# Substitutions in a minibinder against a Harpellales protein

The target is a ribosomal protein/NADH dehydrogenase domain-containing protein from Harpellales, or possibly one domain of it.

Target sequence: MLSKYQQLVQGLESGFASIKLKDSVKALTLNICQQSRSHGARHFWRENLPQLYYMNPNVKFTVNNSKEKIKPSIELETNSGKKVLDITGLSSQDIVRKLSEN

Starting binder sequence: SEENERAAVSIALRLVFIITMIANGELKMTDDQVRQFIAETVKDLGLSPSIVERLFQLAKKFYERYEEGEFSSKADMLRKLSKEVLKILQ

Predicted starting complex, target first:
């Protein structure tokens, strides 16, 4: 019998369907820093990345949370090579949209 | 309430994320950094910061259970953790 929590998780998974990594993506690395002025990147880390991690068990995820000031980025390892996405100044929604395009 | 149930699942998902990534060497965090991640999550959800330490201690217990191999899947861990988080929210 499905518990109340199993039903809520299934509903959450349905909502994640609009935010999918392309099948060619093998690994995703998030580079952020503690001194980030990019609040969107840190919000993406707390809210969106957990969803992607849960829904994409065959993709290797890494988070580098640097003590030094760095420009935030997402590195994608794909079948055709590595892509680096600059996410400086983007909102978490813009980051998700940019990710879905690659 | 349904609101608390939704919040419990949302918090649990984020805790499963950091517990498993830390345990697998995919993320490094100190205890204070984990507390801060939880505090920011609680704030994002409009919840009282008074629950942060209880959530942290719960995460530590689930980290130990994860390392002992208790959970058959991330979904199993998420369901069990959601139930415990809900108790904290009530």
């Amino acid at each position: 019998m499905l518990s109340k929590y199993q039903q809520l998780v299934q509903g959450l998974e349905s909502g994640f369907a609009s935010i999918k990594l392309k099948d060619s993506v093998k690994a995703l690395t998030l580079n952020i820093c503690q001194q980030s002025r990019s609040h969107g990147a840190r919000h993406f880390w707390r809210e969106n990345l957990p969803q992607l991690y849960y829904m994409n068990p065959n993709v290797k995820f890494t988070v580098n949370n640097s003590k030094e000031k760095i420009k935030p980025s997402i590195e994608l390892e794909t079948n055709s090579g590595k892509k680096v996405l600059d996410i400086t100044g983007l909102s978490s929604q813009d980051i998700v949209r940019k990710l879905s395009e690659n | 309430s349904e609101e608390n149930e939704r919040a419990a699942v949302s918090i649990a998902l984020r805790l499963v994320f950091i517990i498993t990534m830390i345990a697998n060497g995919e993320l490094k965090m100190t205890d204070d950094q984990v507390r801060q991640f939880i505090a920011e999550t609680v704030k994002d959800l409009g919840l009282s910061p008074s629950i942060v330490e209880r959530l942290f201690q719960l995460a530590k217990k689930f980290y130990e259970r994860y390392e002992e191999g208790e959970f058959s899947s991330k979904a199993d861990m998420l369901r069990k953790l959601s139930k415990e988080v809900l108790k904290i929210l009530q």

Every structure described here, and every gain, loss or lack of change in binding, is computed rather than measured.

## Trial 1: L13T+M21K+K83R

After L13T+M21K+K83R, the binder is predicted to hold the target more loosely than the starting design, which remains the running best. On the binder's first helix, Leu13 reaches target Phe16, Gln51 and Tyr54, whereas the shorter Thr13 meets only Phe16 and Pro50. Lys21 hydrogen-bonds to the backbone of target Phe61 but gives up methionine's contacts with Thr62 and Val63. Arg83, like the lysine before it, rests against target Tyr5. Placing polar groups at two largely nonpolar sites is a plausible cost.

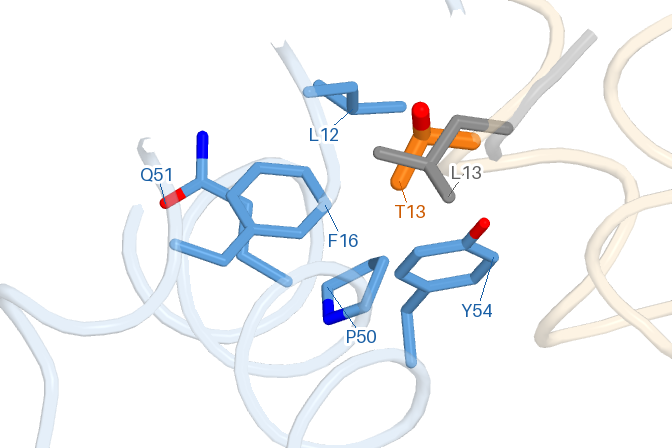
L13T beside target Phe16, Pro50, Gln51 and Tyr54, with the old side chain gray, the new one orange and target residues blue. Each close-up shows one of several predicted models, with close polar atoms joined by dashes; the text counts only contacts that most of the models share.

## Trial 2: F17Y+A75G

The F17Y+A75G variant is predicted to bind much less strongly and is set aside. Phe17, on the binder's first helix, nestles among target Trp45, Leu49, Pro50 and Tyr53. Tyrosine trades the nonpolar contact with Trp45 for hydrogen bonding, which may not repay the cost of burying a hydroxyl. Binder position 75 only grazes target Tyr54 in either form, but glycine could destabilize the fourth helix.

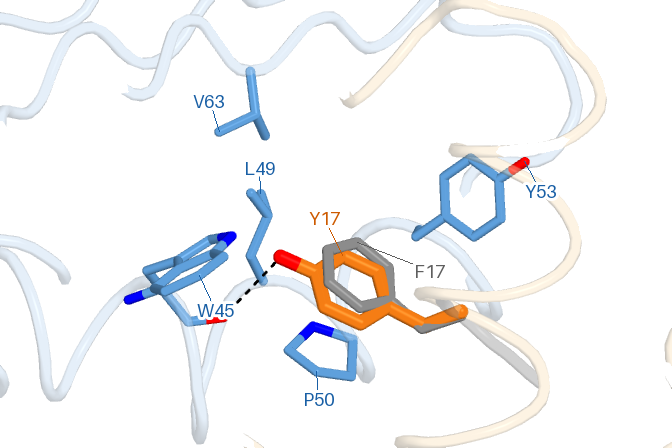
F17Y among target Trp45, Leu49, Pro50 and Tyr53.

## Trial 3: F17I+L78I

F17I+L78I is expected to be a far worse binder, and the running best stands. Ile17 keeps target Pro50 and Tyr53 but no longer reaches Trp45 or Leu49. On the binder's fourth helix, Leu78 bridges target Val9 and Tyr54, while Ile78 retains only Tyr54. Both substitutions conserve hydrophobicity, so the loss appears to be one of shape and reach.

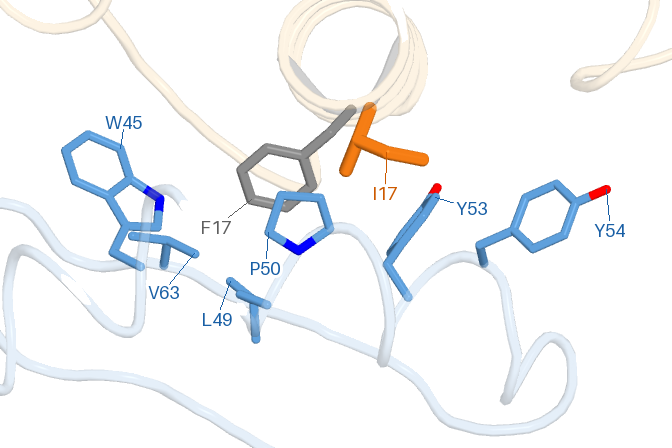
F17I with target Trp45, Leu49, Pro50 and Tyr53.

## Trial 4: F17Q+L78N

When F17Q+L78N is introduced into the running best, predicted binding is weakened, and neither substitution is kept. Gln17 stays near target Leu49, Pro50 and Tyr53 but loses Trp45. Asn78 leaves target Val9 and Tyr54 for Tyr5. Amides are probably poor replacements on these nonpolar surfaces, although the contacts do not explain why the penalty is milder than with the isoleucines.

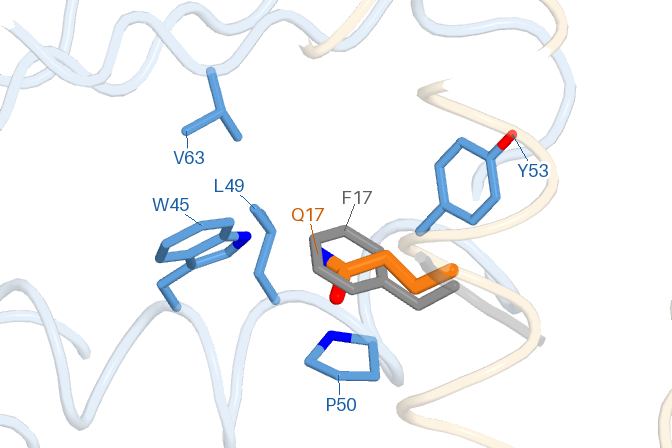
F17Q with target Trp45, Leu49, Pro50 and Tyr53.

## Trial 5: M21L+R79E

With M21L+R79E, the binder's predicted affinity rises, and this variant becomes the running best. Leu21 keeps methionine's contacts with target Tyr53 and Phe61 while releasing Thr62 and Val63. On the fourth helix, Glu79 lies against target Tyr5, where arginine met Gln6. Nearby, binder Leu13 exchanges target Phe16 for Pro50, and binder Arg14 gains a hydrogen bond to the backbone of target Arg46. Leucine may fit the aromatic pair with less loss of flexibility than methionine, but the credit cannot be divided between the substitutions.

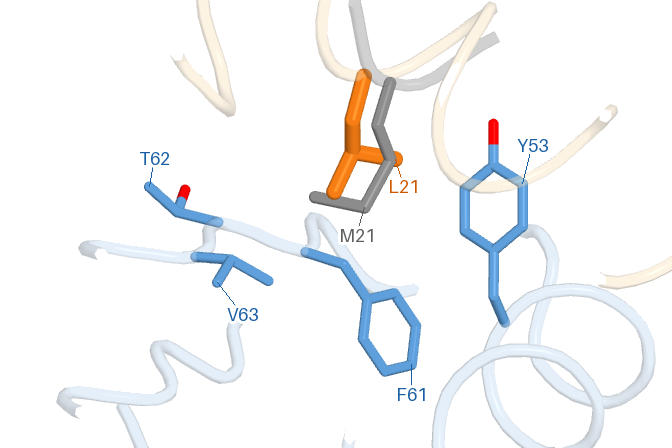
M21L beside target Tyr53, Phe61, Thr62 and Val63.

## Trial 6: L21I+E40L+L86H

After L21I+E40L+L86H, the modelled binder grips the target more loosely than the running best, which is retained. Ile21 touches target Phe61 but loses Tyr53. On the binder's second helix, Leu40 still lies against target Arg46 but cannot form glutamate's salt bridge. His86 hydrogen-bonds to target Tyr5, which leucine only brushed, yet this seems insufficient to offset the losses.

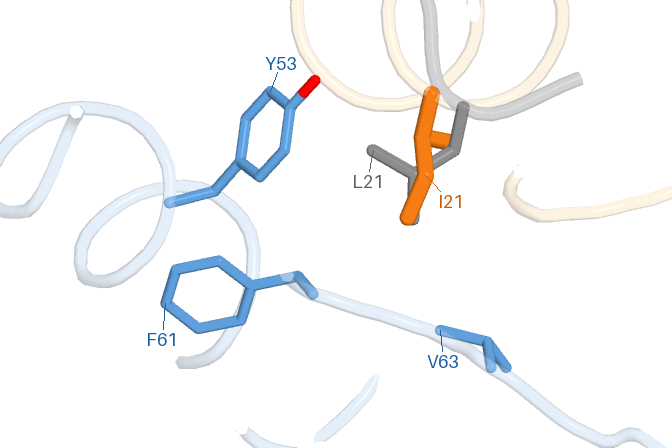
L21I beside target Tyr53, Phe61 and Val63.

## Trial 7: L27I+L78I

The L27I+L78I variant is predicted to bind less strongly and is not carried forward. Both isoleucines keep the partners the leucines had: target Trp45 and Val63 for binder loop position 27, and target Val9 and Tyr54 for position 78. These contacts therefore do not explain the result. Branching close to the backbone may subtly alter the fit, since binder Arg14 loses its hydrogen bond to the backbone of target Arg46.

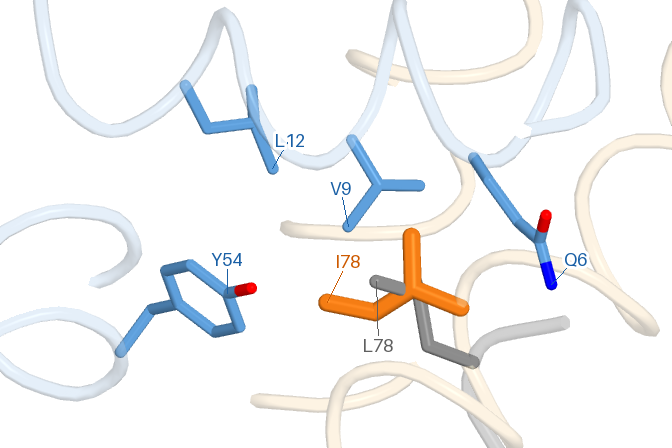
L78I near target Val9, Leu12 and Tyr54.

## Trial 8: R14Q+L27F+A75G

R14Q+L27F+A75G is expected to be a much poorer binder, leaving the running best unchanged. Arg14, on the binder's first helix, extends across target Arg46, Glu47 and Pro50. Gln14 preserves the hydrogen bond to the Arg46 backbone and removes a close pairing of positive charges, but loses Glu47 and Pro50.

Phe27 keeps target Trp45 and Val63, yet its bulk may disturb the loop: binder Glu26 loses its backbone hydrogen bond with target Val63, and binder Met29 leaves target Trp45. Gly75 gives up alanine's contact with target Gln6 and may again loosen its helix.

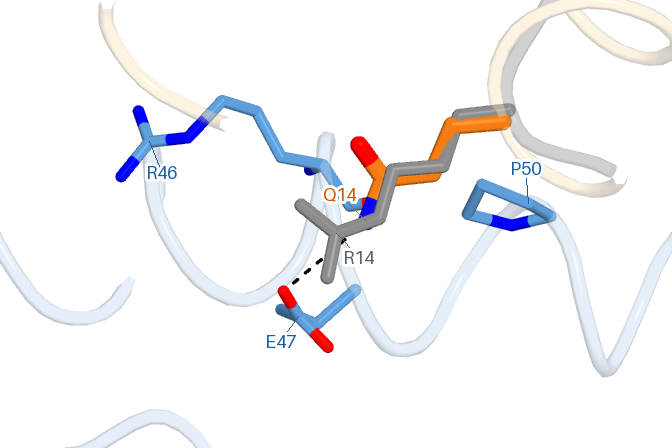
R14Q beside target Arg46, Glu47 and Pro50.

## Trial 9: N4D+E26Q+K43R

When N4D+E26Q+K43R is introduced, predicted binding is essentially unchanged, and the running best stays. Binder positions 4 and 43 have no lasting contact with the target before or after. In the loop, Gln26 retains glutamate's contact with target Lys60 and its backbone pairing with Val63. The amide, which can donate hydrogen bonds, adds one to the backbone of target Phe61, without an evident net benefit.

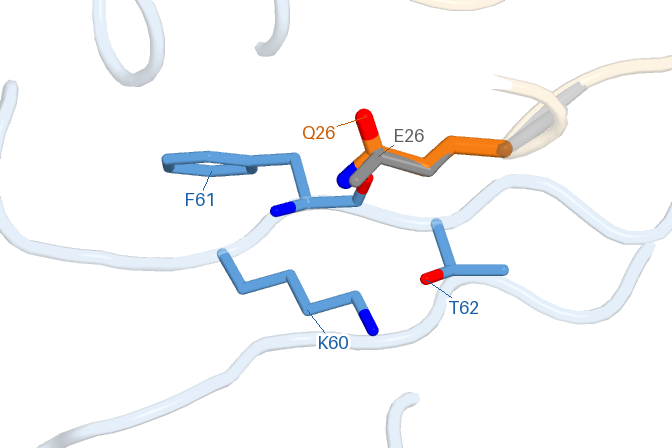
E26Q beside target Lys60, Phe61 and Thr62.

## Trial 10: E26Q+K43R+L86G

With E26Q+K43R+L86G, computed affinity rises, giving a new running best. Gln26 again bonds to the backbone of target Phe61, while Arg43 now approaches the like-charged target Arg46. Gly86, near the binder's C-terminus, is as marginal to target Tyr5 as leucine was. However, binder Glu5 and Ala8 now settle against Tyr5, and Glu5 loses its salt bridge with target Lys4.

This variant differs from the previous one only at positions 4 and 86. Removing the leucine may let the binder close around target Tyr5, although N4D could instead have masked a benefit from the shared substitutions.

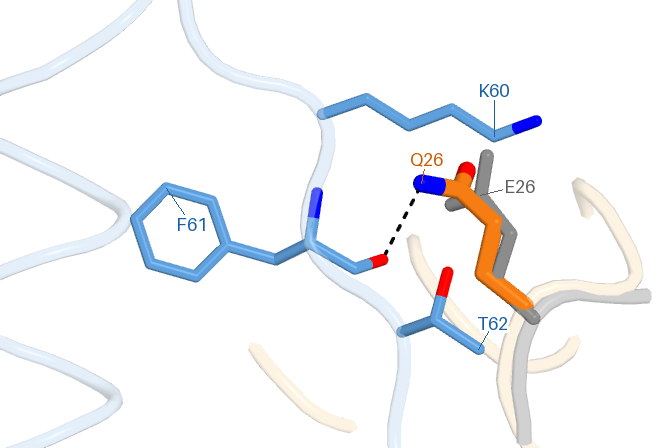
E26Q along the target strand bearing Lys60, Phe61 and Thr62.

## Trial 11: D44E+A75F+E79S

After D44E+A75F+E79S, the binder is predicted to hold on about as tightly as the running best, which is kept. Glu44, on the second helix, preserves aspartate's salt bridge with target Arg46 and adds a hydrogen bond to His43, but comes near the negative Glu47. Phe75 spreads over target Gln6, Val9 and Gln10, where alanine had little contact, and Ser79 keeps Gln6. The added contacts may be peripheral or offset by repulsion.

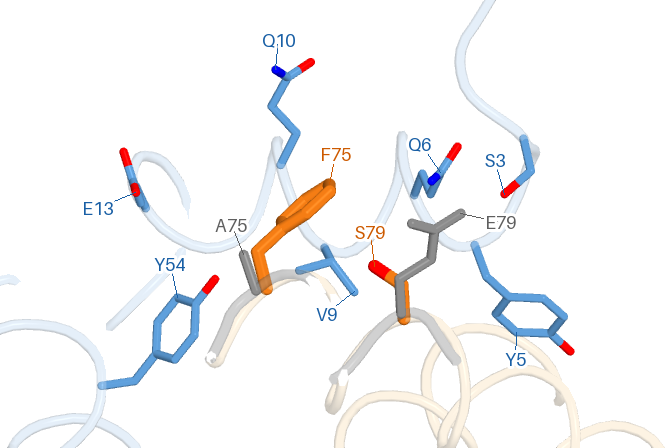
A75F and E79S near target Tyr5, Gln6, Val9 and Gln10.

## Trial 12: L21Y+L27M

The L21Y+L27M variant is computed to bind far less strongly and is dropped. Tyr21 retains target Tyr53 and Phe61 and hydrogen-bonds to the backbone of Phe61 and Thr62. Meanwhile, Met27 meets target Trp45 in place of Val63, and binder Gln26 loses both its contact with target Lys60 and its backbone pairing with Val63. The larger ring may crowd the loop away from the target strand.

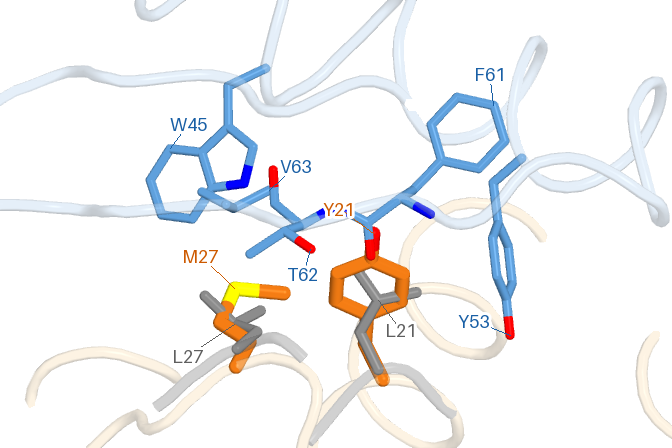
L21Y and L27M with target Trp45, Tyr53, Phe61, Thr62 and Val63.

## Trial 13: A7S+Q26K

A7S+Q26K is predicted to be a neutral change and is not adopted. Binder position 7 makes no persistent target contact as either residue. Lys26 gives up glutamine's interactions with target Lys60 and Phe61 but keeps the backbone hydrogen bond with Val63. This suggests that the loop's main chain matters more here than its side chain.

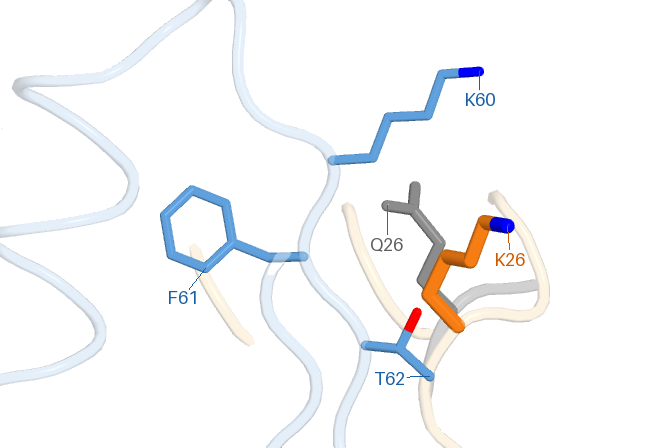
Q26K beside target Lys60, Phe61 and Thr62.

## Trial 14: E2A+F17Y+L21H

When E2A+F17Y+L21H is introduced, modelled binding is greatly weakened, so the running best stands. The binder shifts on the target. Tyr17 abandons target Trp45, Leu49 and Tyr53, keeping Pro50 while moving to Leu12 and hydrogen-bonding with Glu13. His21 keeps target Tyr53 but loses Phe61, and Ala2 gives up only a glancing contact with target Lys4. Polar groups at both central positions may make the original seating unfavorable.

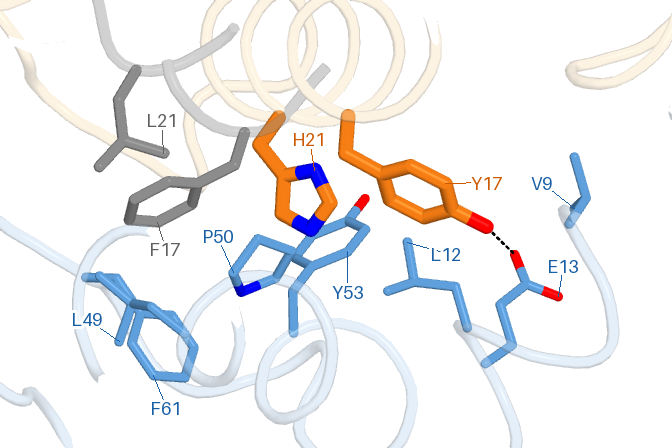
F17Y and L21H with target Leu12, Glu13, Pro50, Tyr53 and Phe61.

## Trial 15: F17I+S82G

With F17I+S82G, predicted affinity falls, and the variant is set aside. Ile17 reaches target Leu49, Pro50 and Tyr53 but again misses Trp45. On the fourth helix, Gly82 scarcely meets target Tyr5, against which serine rested, and binder Glu5 and Ala8 also lose that ring. Thinner packing at either site could account for the decline.

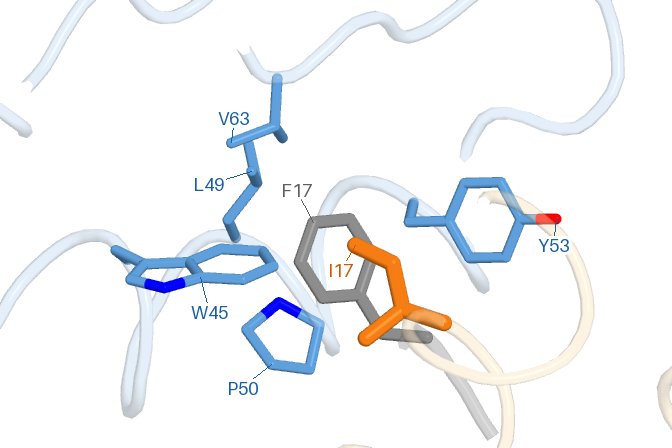
F17I among target Trp45, Leu49, Pro50 and Tyr53.

## Trial 16: E5K+L21Y

After E5K+L21Y, the binder is expected to hold the target much more loosely than the running best, and neither substitution is kept. Lys5 remains against target Lys4 and Tyr5, but now brings a positive charge beside Lys4. Tyr21 keeps target Tyr53 and Phe61 and bonds to the Phe61 backbone, while binder Gln26 loses its own bond there and its contact with target Lys60. Binder Phe17 also loses target Trp45. As in trial 12, tyrosine appears to gain hydrogen bonding at its neighbors' expense.

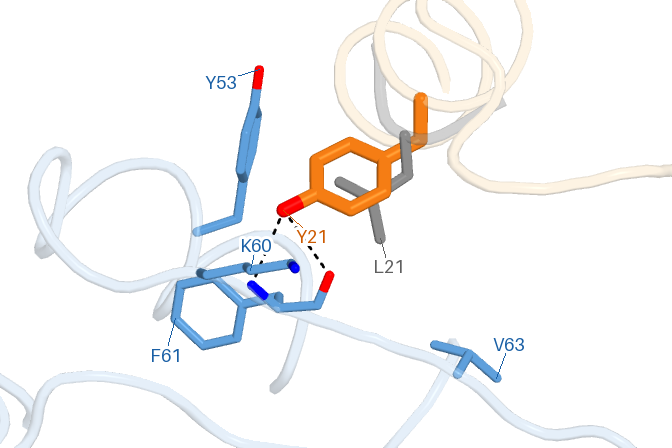
L21Y beside target Tyr53, Lys60, Phe61 and Val63.

## The final design

The best design comes from trial 10. It carries M21L+E26Q+K43R+R79E+L86G and is predicted to bind more strongly than the starting design, with a confidently modelled interface.

Final binder sequence: SEENERAAVSIALRLVFIITLIANGQLKMTDDQVRQFIAETVRDLGLSPSIVERLFQLAKKFYERYEEGEFSSKADMLEKLSKEVGKILQ

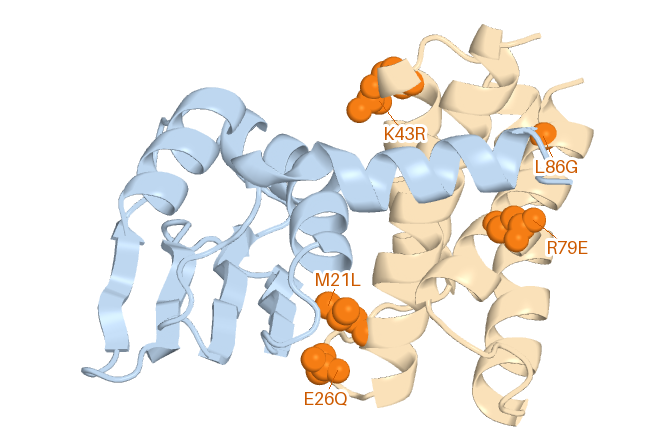
The whole final complex, with the target pale blue, the binder pale orange and side chains that differ from the start as orange spheres.

## What this target wants from a binder

Because every trial combines substitutions, preferences at single positions are inferences. The predictions favor a closely fitted nonpolar center: binder Phe17 among target Trp45, Leu49, Pro50 and Tyr53, and binder Leu21 against target Tyr53 and Phe61. Leucines at binder positions 13 and 78 flank target Tyr54, and another at 27 covers target Val63.

Around this center, the predictions favor keeping the long Arg14 side chain across target Arg46, Glu47 and Pro50, and acidic residues at binder positions 40 and 44 facing target Arg46. They also favor an intact backbone hydrogen bond between binder position 26 and target Val63, with glutamate, glutamine or lysine tolerated at 26. Close packing around target Tyr5 appears useful, with serine at binder position 82 and possibly a small residue at 86.

The models argue against replacing Phe17, placing polar or aromatic side chains at 21, exchanging the leucines at 21, 27 or 78 for isoleucine, and putting glycine at 75 or 82. Added hydrogen bonds do not appear to compensate for a disturbed nonpolar fit.